Scientist: The target is fumarase D from Enterobacterales: MDYENNEEEAAMLANAIGIAVVRLIANGVTISRDNLSDELERTRRELGNVIGKAVNRDAAQLVRRGK

The starting design is a 94-residue minibinder: MSRRRRRRRRRKKYLKKASRIISEILKEVPGEDLKAFLEDEENLRKLAKKLRSNIKDPEDGMIANMALGILALYVLGEISVEEMMAKLRRLFSQ

A model of the two together, with the target as the first chain:
Amino acid sequence: MDYENNEEEAAMLANAIGIAVVRLIANGVTISRDNLSDELERTRRELGNVIGKAVNRDAAQLVRRGK
Amino acid sequence: MSRRRRRRRRRKKYLKKASRIISEILKEVPGEDLKAFLEDEENLRKLAKKLRSNIKDPEDGMIANMALGILALYVLGEISVEEMMAKLRRLFSQ
């Protein structure tokens, strides 16, 4: 589906997932669906802004759903 | 003062570097084995390190994160290799 209108949302999701990947690597944690989802949920809880929380929640759900 | 032009120039330089790094991986690894290659933590770690080296602006860091996120989505089976390539091409063409 080519929803070009969601370009900004897709970019924010990719950025959040990339940050989570970097953090898992830095902490020596295996890059897996479960660990990535957990990291995104942790980031959601730690962020102090509504947009960042929503993006990381959505990213975690996307990663978990692909299971 | 050409702040926008200088920033655009540095971003263009980083985009060329990032594109080259990923292209080298694609040349070395057959397309059918690309997912298995990236699922290996050591390979993903080395790629992340290369993409993050010499970052001078926050926007370059964002591009590196987005590239890693796109690759991760491919590894996780959320997007096809064709979607991954299209997203990476779009990212590196800015």
């Amino acid at each position: 589906m080519d929803y070009e209108n969601n370009e900004e949302e897709a970019a924010m999701l990719a950025n959040a997932i990339g940050i989570a990947v970097v953090r898992l690597i830095a902490n020596g944690v295996t890059i897996s669906r479960d660990n990535l989802s957990d990291e995104l949920e942790r980031t959601r809880r730690e962020l102090g802004n509504v947009i960042g929380k929503a993006v990381n929640r959505d990213a975690a759900q996307l990663v978990r759903r692909g299971k | 003062m050409s702040r926008r032009r200088r920033r655009r120039r540095r971003r263009k330089k980083y985009l060329k570097k990032a594109s080259r790094i990923i292209s080298e991986i694609l040349k070395e690894v057959p397309g059918e084995d690309l997912k298995a290659f990236l699922e290996d933590e050591e390979n993903l770690r080395k790629l992340a390190k290369k993409l993050r080296s010499n970052i001078k602006d926050p926007e370059d860091g964002m591009i590196a994160n987005m590239a890693l996120g796109i690759l991760a989505l491919y590894v996780l089976g959320e997007i096809s290799v064709e979607e991954m390539m299209a997203k990476l091409r779009r990212l590196f063409s800015q």

What does the site look like?

Colleague: A largely nonpolar target helix, from Glu7 to Ile25, leads into a loop at Gly28 to Ser32. Nearby lie the target's Arg33, Leu36, Leu62, Val63, Gly66 and Lys67. All structures and binding effects here are model predictions, not experimental findings. Each mutant is compared with the reference, the best design so far.

Scientist: Binder Leu68, in helix 4, grazes target Gly18 and Val22. Does Leu68 to Gln improve predicted binding?

Colleague: No, it makes it worse. The mutant has no reliable pose, but a polar amide may be unwelcome beside this nonpolar surface.

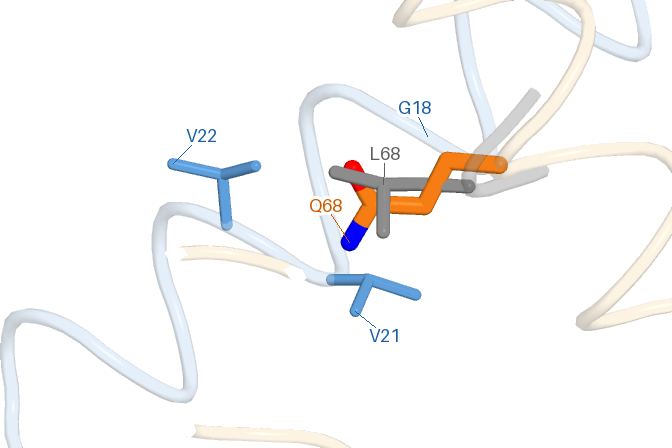
Leu68 to Gln near target Gly18, Val21 and Val22, with the old side chain gray, the new orange and target residues blue. The close-ups each come from a single predicted structure, whose polar contacts are dashed; only those that persist from model to model count as bonds in the text.

Scientist: Binder Asn65 rests on target Gly18 and Ile19, and binder Leu73 on target Ile17. If we make Asn65 to Tyr and Leu73 to Ala, do we lose predicted affinity?

Colleague: Yes, it falls, and the pose is uncertain. Tyrosine could crowd the target helix, or alanine leave a gap; the pair can't tell us which.

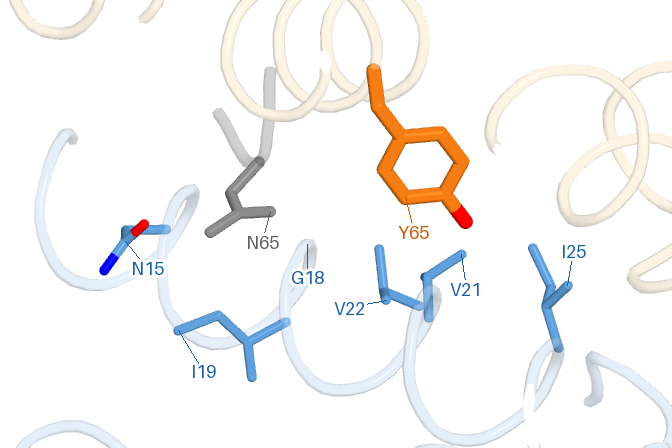
Asn65 to Tyr, overlaid on the reference pose, near target Asn15, Gly18 and Ile19.

Scientist: Back to binder Leu68 and its light touch on target Gly18 and Val22. Judge Leu68 to Phe: does modelled binding drop?

Colleague: Yes, it drops, again without a dependable pose. Since both an amide and a ring do worse, leucine's shape may matter along with its hydrophobicity.

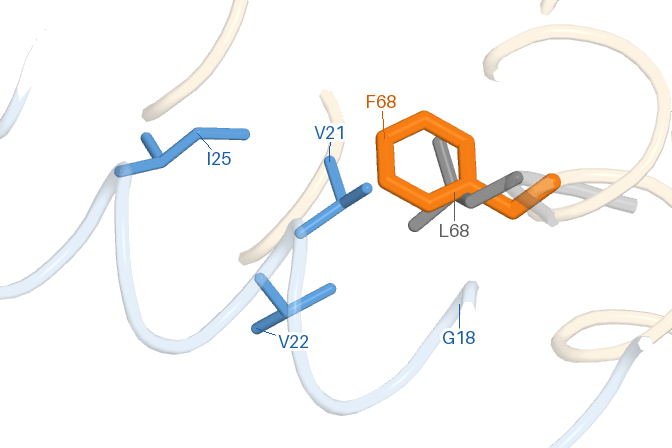
Leu68 to Phe near target Gly18, Val22 and Ile25.

Scientist: Binder Glu41, in helix 3, lies against target Thr30 and hydrogen-bonds to the Ile31 backbone. Binder Met62 brushes target Asn15. Do Glu41 to Phe and Met62 to Phe together improve predicted binding?

Colleague: Yes, and this becomes the reference. Phe41 gives up the hydrogen bond and sits on target Ile31 and Ser32, while Phe62 still only brushes target Asn15. Covering the loop with a ring may help, but neither change can take sole credit.

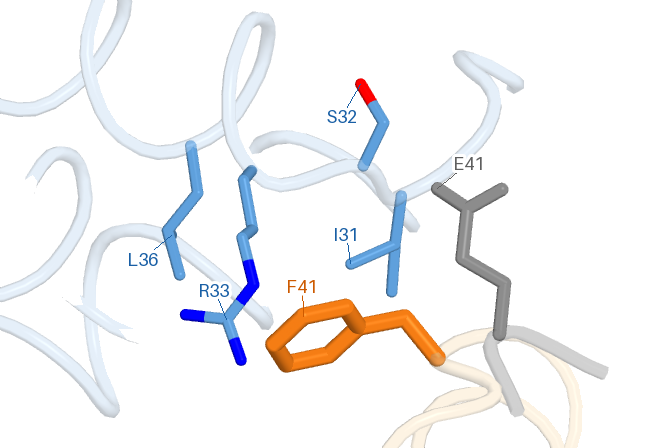
Glu41 to Phe, with the old binder overlaid on the new pose, near target Ile31, Ser32 and Arg33.

Scientist: Binder Leu44 just reaches target Val21, and binder Gly69 skims target Ala14, Ile17 and Gly18. With Leu44 to Met and Gly69 to Pro, do we lose predicted affinity?

Colleague: Yes, it falls sharply, and no convincing pose emerges. Proline lacks the backbone NH a helix needs and may distort helix 4, though methionine could contribute.

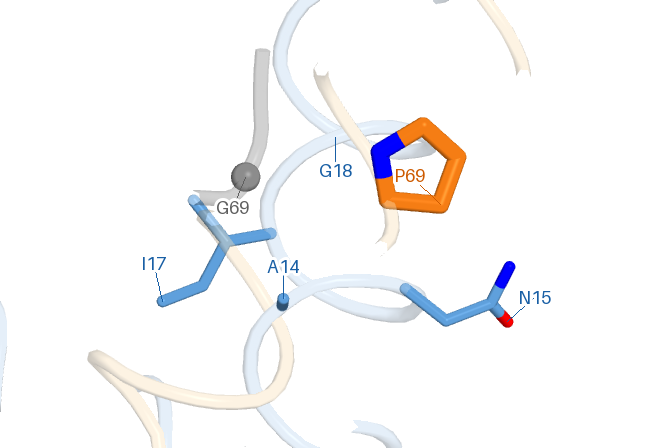
Gly69 to Pro, overlaid on the reference pose, near target Ala14, Ile17 and Gly18.

Scientist: Binder Gly77, in the loop after helix 4, has no lasting target contact. Judge Gly77 to Asp: does modelled binding drop?

Colleague: No, it climbs a lot, so we carry this forward. Asp77 has no lasting contact either, but binder Phe41 gains target Thr30 and binder Leu76 gains target Ile31. Replacing flexible glycine may settle the loop; direct contacts don't explain the gain.

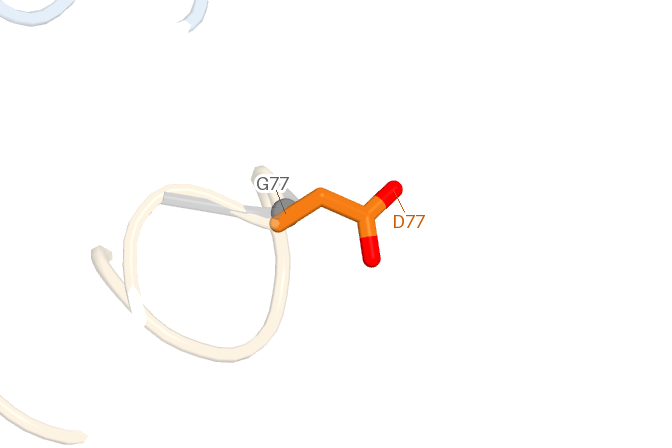
Gly77 to Asp, with the old binder overlaid on the new pose and no target residue close enough to draw.

Scientist: Next door, binder Glu78 forms a salt bridge with target Arg33 and touches Leu62. Does Glu78 to Val improve predicted binding?

Colleague: Yes, giving a new reference. Val78 nestles against target Leu62 and Val63. Binder Leu76 loses target Val63 and its hydrogen bond to Arg33, but binder Phe62, Asn65 and Met66 gain contacts along the target helix. Nonpolar packing probably suits this patch better than the charge pair.

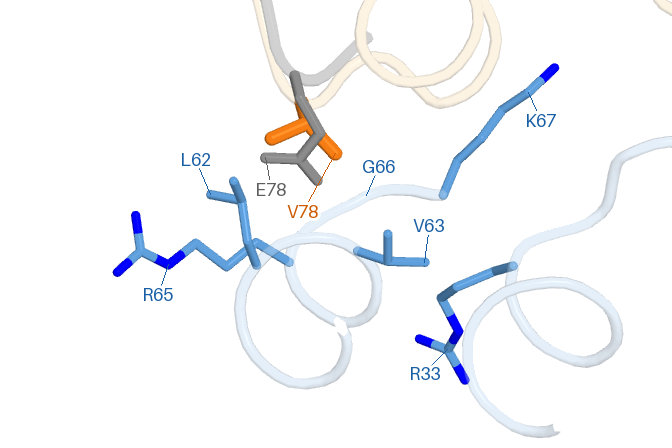
Glu78 to Val near target Arg33, Leu62 and Val63.

Scientist: Binder Leu76 now lies against target Ile31, Ser32 and Arg33, with a backbone hydrogen bond to Lys67. If we make Leu76 to Phe, do we lose predicted affinity?

Colleague: Yes, it falls. Phe76 also reaches target Leu36, and its backbone bonds to Arg33 instead of Lys67. Binder Phe62, Leu73 and Asp77 lose contacts, so the larger ring may shift the binder's seating.

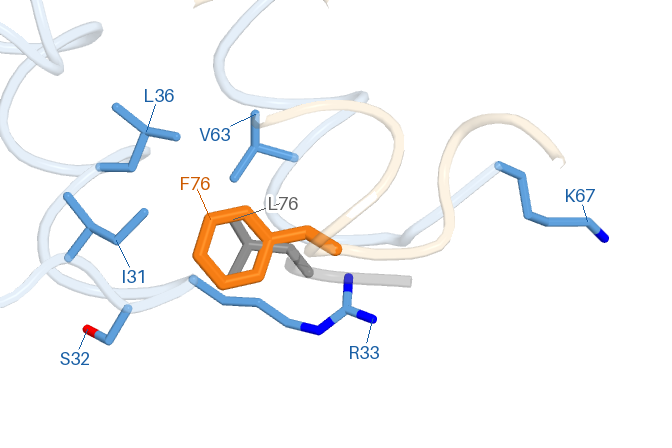
Leu76 to Phe near target Ile31, Arg33, Leu36 and Lys67.

Scientist: Take that same binder leucine on target Ile31 to Arg33. Judge Leu76 to Ala: does modelled binding drop?

Colleague: Yes, steeply. Ala76 merely grazes target Arg33 and Gly66, and the backbone bond to Lys67 is gone. A methyl group probably cannot fill leucine's space.

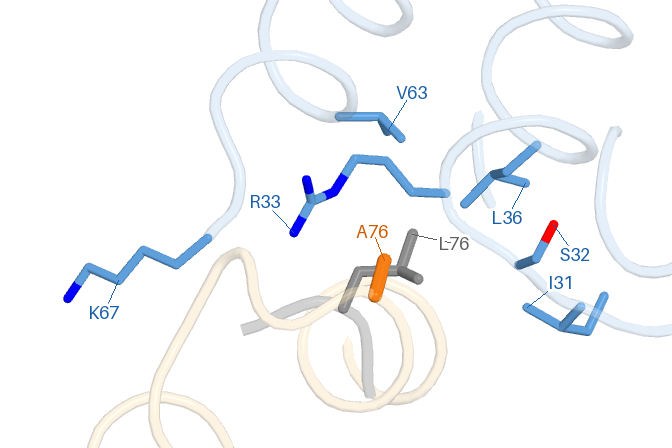
Leu76 to Ala near target Ile31, Ser32 and Arg33.

Scientist: Binder Arg90, in helix 5, has a faint contact with target Glu7. Does Arg90 to Lys improve predicted binding?

Colleague: No, it's roughly neutral, and the reference stays. Lys90 forms a salt bridge with target Glu7, but the charge is unchanged, and a pair at the interface's edge may add little.

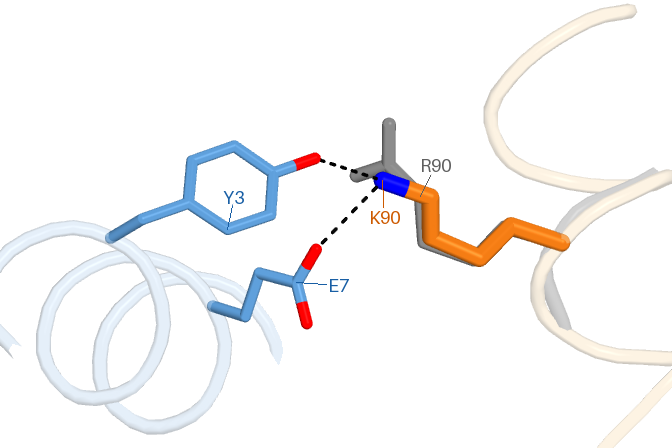
Arg90 to Lys near target Tyr3 and Glu7.

Scientist: Binder Leu73 touches target Ile17 and Leu62, and binder Val78 touches target Leu62 and Val63. With Leu73 to Phe and Val78 to Met, do we lose predicted affinity?

Colleague: Yes, a great deal. Both keep their partners and Met78 adds target Gly66, but binder Leu76 loses target Ile31 and the Lys67 bond. The combined bulk may overfill this corner.

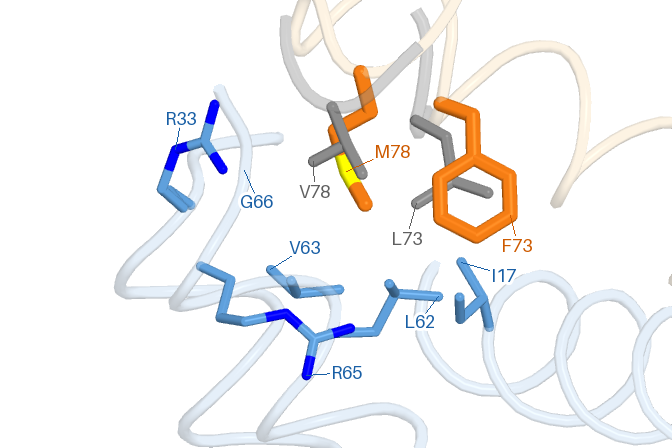
Leu73 to Phe and Val78 to Met near target Ile17, Leu62 and Val63.

Scientist: Binder Asn65 now sits against target Asn15, Gly18 and Ile19. Judge Asn65 to Ile: does modelled binding drop?

Colleague: Yes, it drops heavily. Ile65 touches the same residues, and the backbone bond to target Lys67 moves from binder Leu76 to Asp77. That hardly explains the loss. Perhaps a compact polar amide fits this close approach better than a bulkier side chain.

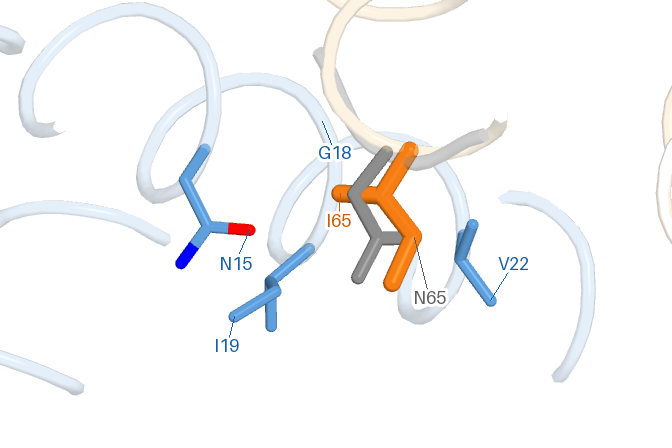
Asn65 to Ile near target Asn15, Gly18 and Ile19.

Scientist: Returning to binder Leu76, on target Ile31, Ser32 and Arg33, does Leu76 to His improve predicted binding?

Colleague: No, it makes it worse. His76 keeps target Ser32, Arg33 and the Lys67 bond but loses Ile31. Taken with phenylalanine and alanine, this suggests the spot prefers a medium-sized aliphatic side chain.

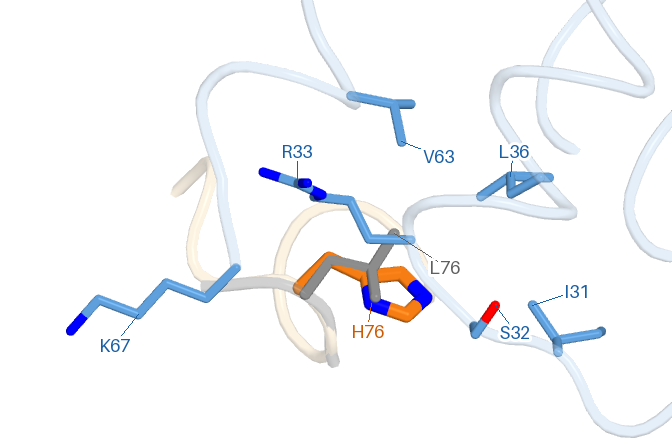
Leu76 to His near target Ile31, Ser32, Arg33 and Lys67.

Scientist: Binder Met66 covers target Ala11, Ala14 and Asn15. If we make Met66 to Ser, do we lose predicted affinity?

Colleague: No, it's about the same, so the reference stands. Ser66 only skims those residues, and binder Asn65 loses target Asn15. Methionine's packing here apparently contributes little.

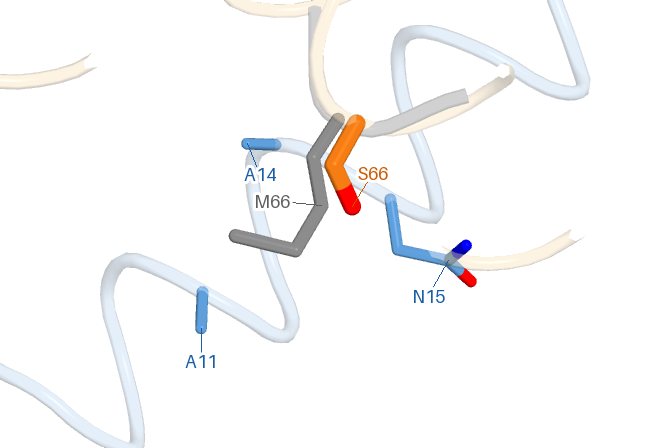
Met66 to Ser near target Ala11, Ala14 and Asn15.

Scientist: Binder Phe41 now spans target Ile25, Gly28, Val29 and Thr30, while binder Met66 covers target Ala11, Ala14 and Asn15. Judge Phe41 to Gln with Met66 to Phe: does modelled binding drop?

Colleague: Yes, by a wide margin. Gln41 hydrogen-bonds to the target's Ile31 backbone, as glutamate did, but keeps only Thr30 of the ring's partners. Phe66 loses target Asn15. Uncovering the loop is a plausible cause, though crowding at binder position 66 could be too.

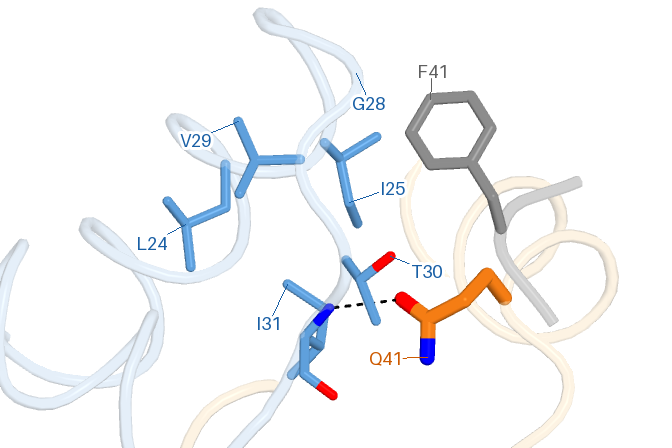
Phe41 to Gln near target Ile25, Gly28, Val29, Thr30 and Ile31.

Scientist: Binder Leu44 now leans on target Ile25 and Ile31. Does Leu44 to Phe improve predicted binding?

Colleague: No, it's roughly neutral, and we keep leucine. Phe44 adds target Val21, while binder Phe62, Asn65 and Leu76 give up contacts. The gain and losses may cancel.

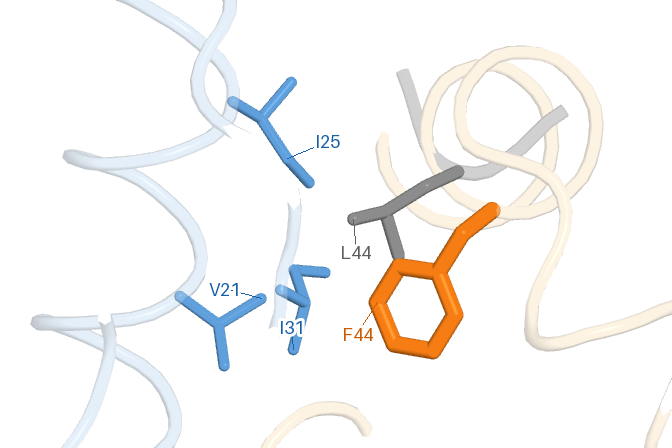
Leu44 to Phe near target Val21, Ile25 and Ile31.

Scientist: Binder Glu39, in helix 2, forms a salt bridge with target Lys67, and binder Leu73 touches target Ile17 and Leu62. With Glu39 to Arg and Leu73 to Phe, do we lose predicted affinity?

Colleague: Yes, it falls steeply. Arg39 trades the salt bridge for a hydrogen bond involving the backbone with target Thr30, and Phe73 keeps leucine's partners. Charge reversal near a lysine could hurt. Both mutants carrying Phe73 fare badly, so its bulk is also suspect, though it never appears alone.

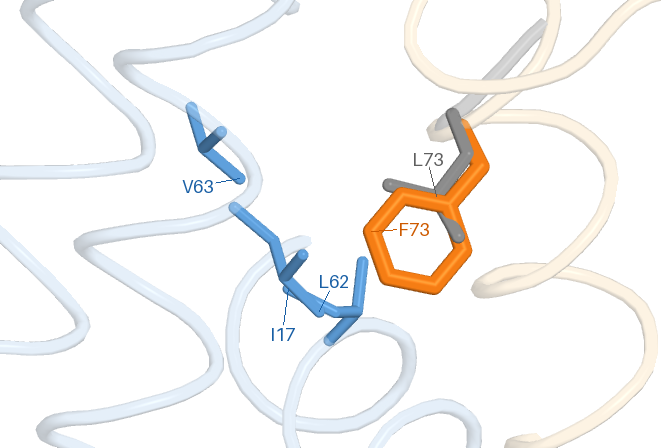
Leu73 to Phe near target Ile17, Leu62 and Val63.

Scientist: Which design comes out best overall?

Colleague: The one combining Glu41 to Phe, Met62 to Phe, Gly77 to Asp and Glu78 to Val. It is predicted to bind far better than the start, with a confidently modelled interface.

Its sequence is: MSRRRRRRRRRKKYLKKASRIISEILKEVPGEDLKAFLEDFENLRKLAKKLRSNIKDPEDGFIANMALGILALYVLDVISVEEMMAKLRRLFSQ

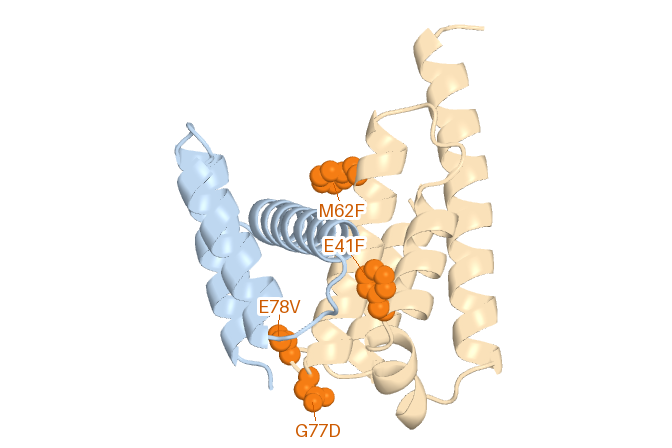
The final complex, with the target pale blue, the binder pale orange and the changed side chains as orange spheres.

Scientist: So what does this target want from a binder?

Colleague: The predictions favor nonpolar side chains of well-matched size around the target's loop and its Leu62 and Val63 patch. On the binder, that means leucine at 76 against target Ile31 to Arg33, and valine at 78, even at the cost of a salt bridge. Aspartate is preferred to glycine between them. Along the target helix, the predictions favor keeping binder Asn65 and Leu68.

Binder Phe41, Phe62, Gly69, Leu73 and Glu39 also look worth keeping, though the evidence comes only from paired changes. There is more freedom at binder positions 44, 66 and 90, which tolerate phenylalanine, serine and lysine respectively.

The predictions argue against rings or alanine at binder position 76, isoleucine at 65, glutamine or phenylalanine at 68, and probably proline within helix 4 or extra bulk at 73. Here, an added contact is no guarantee of better predicted binding.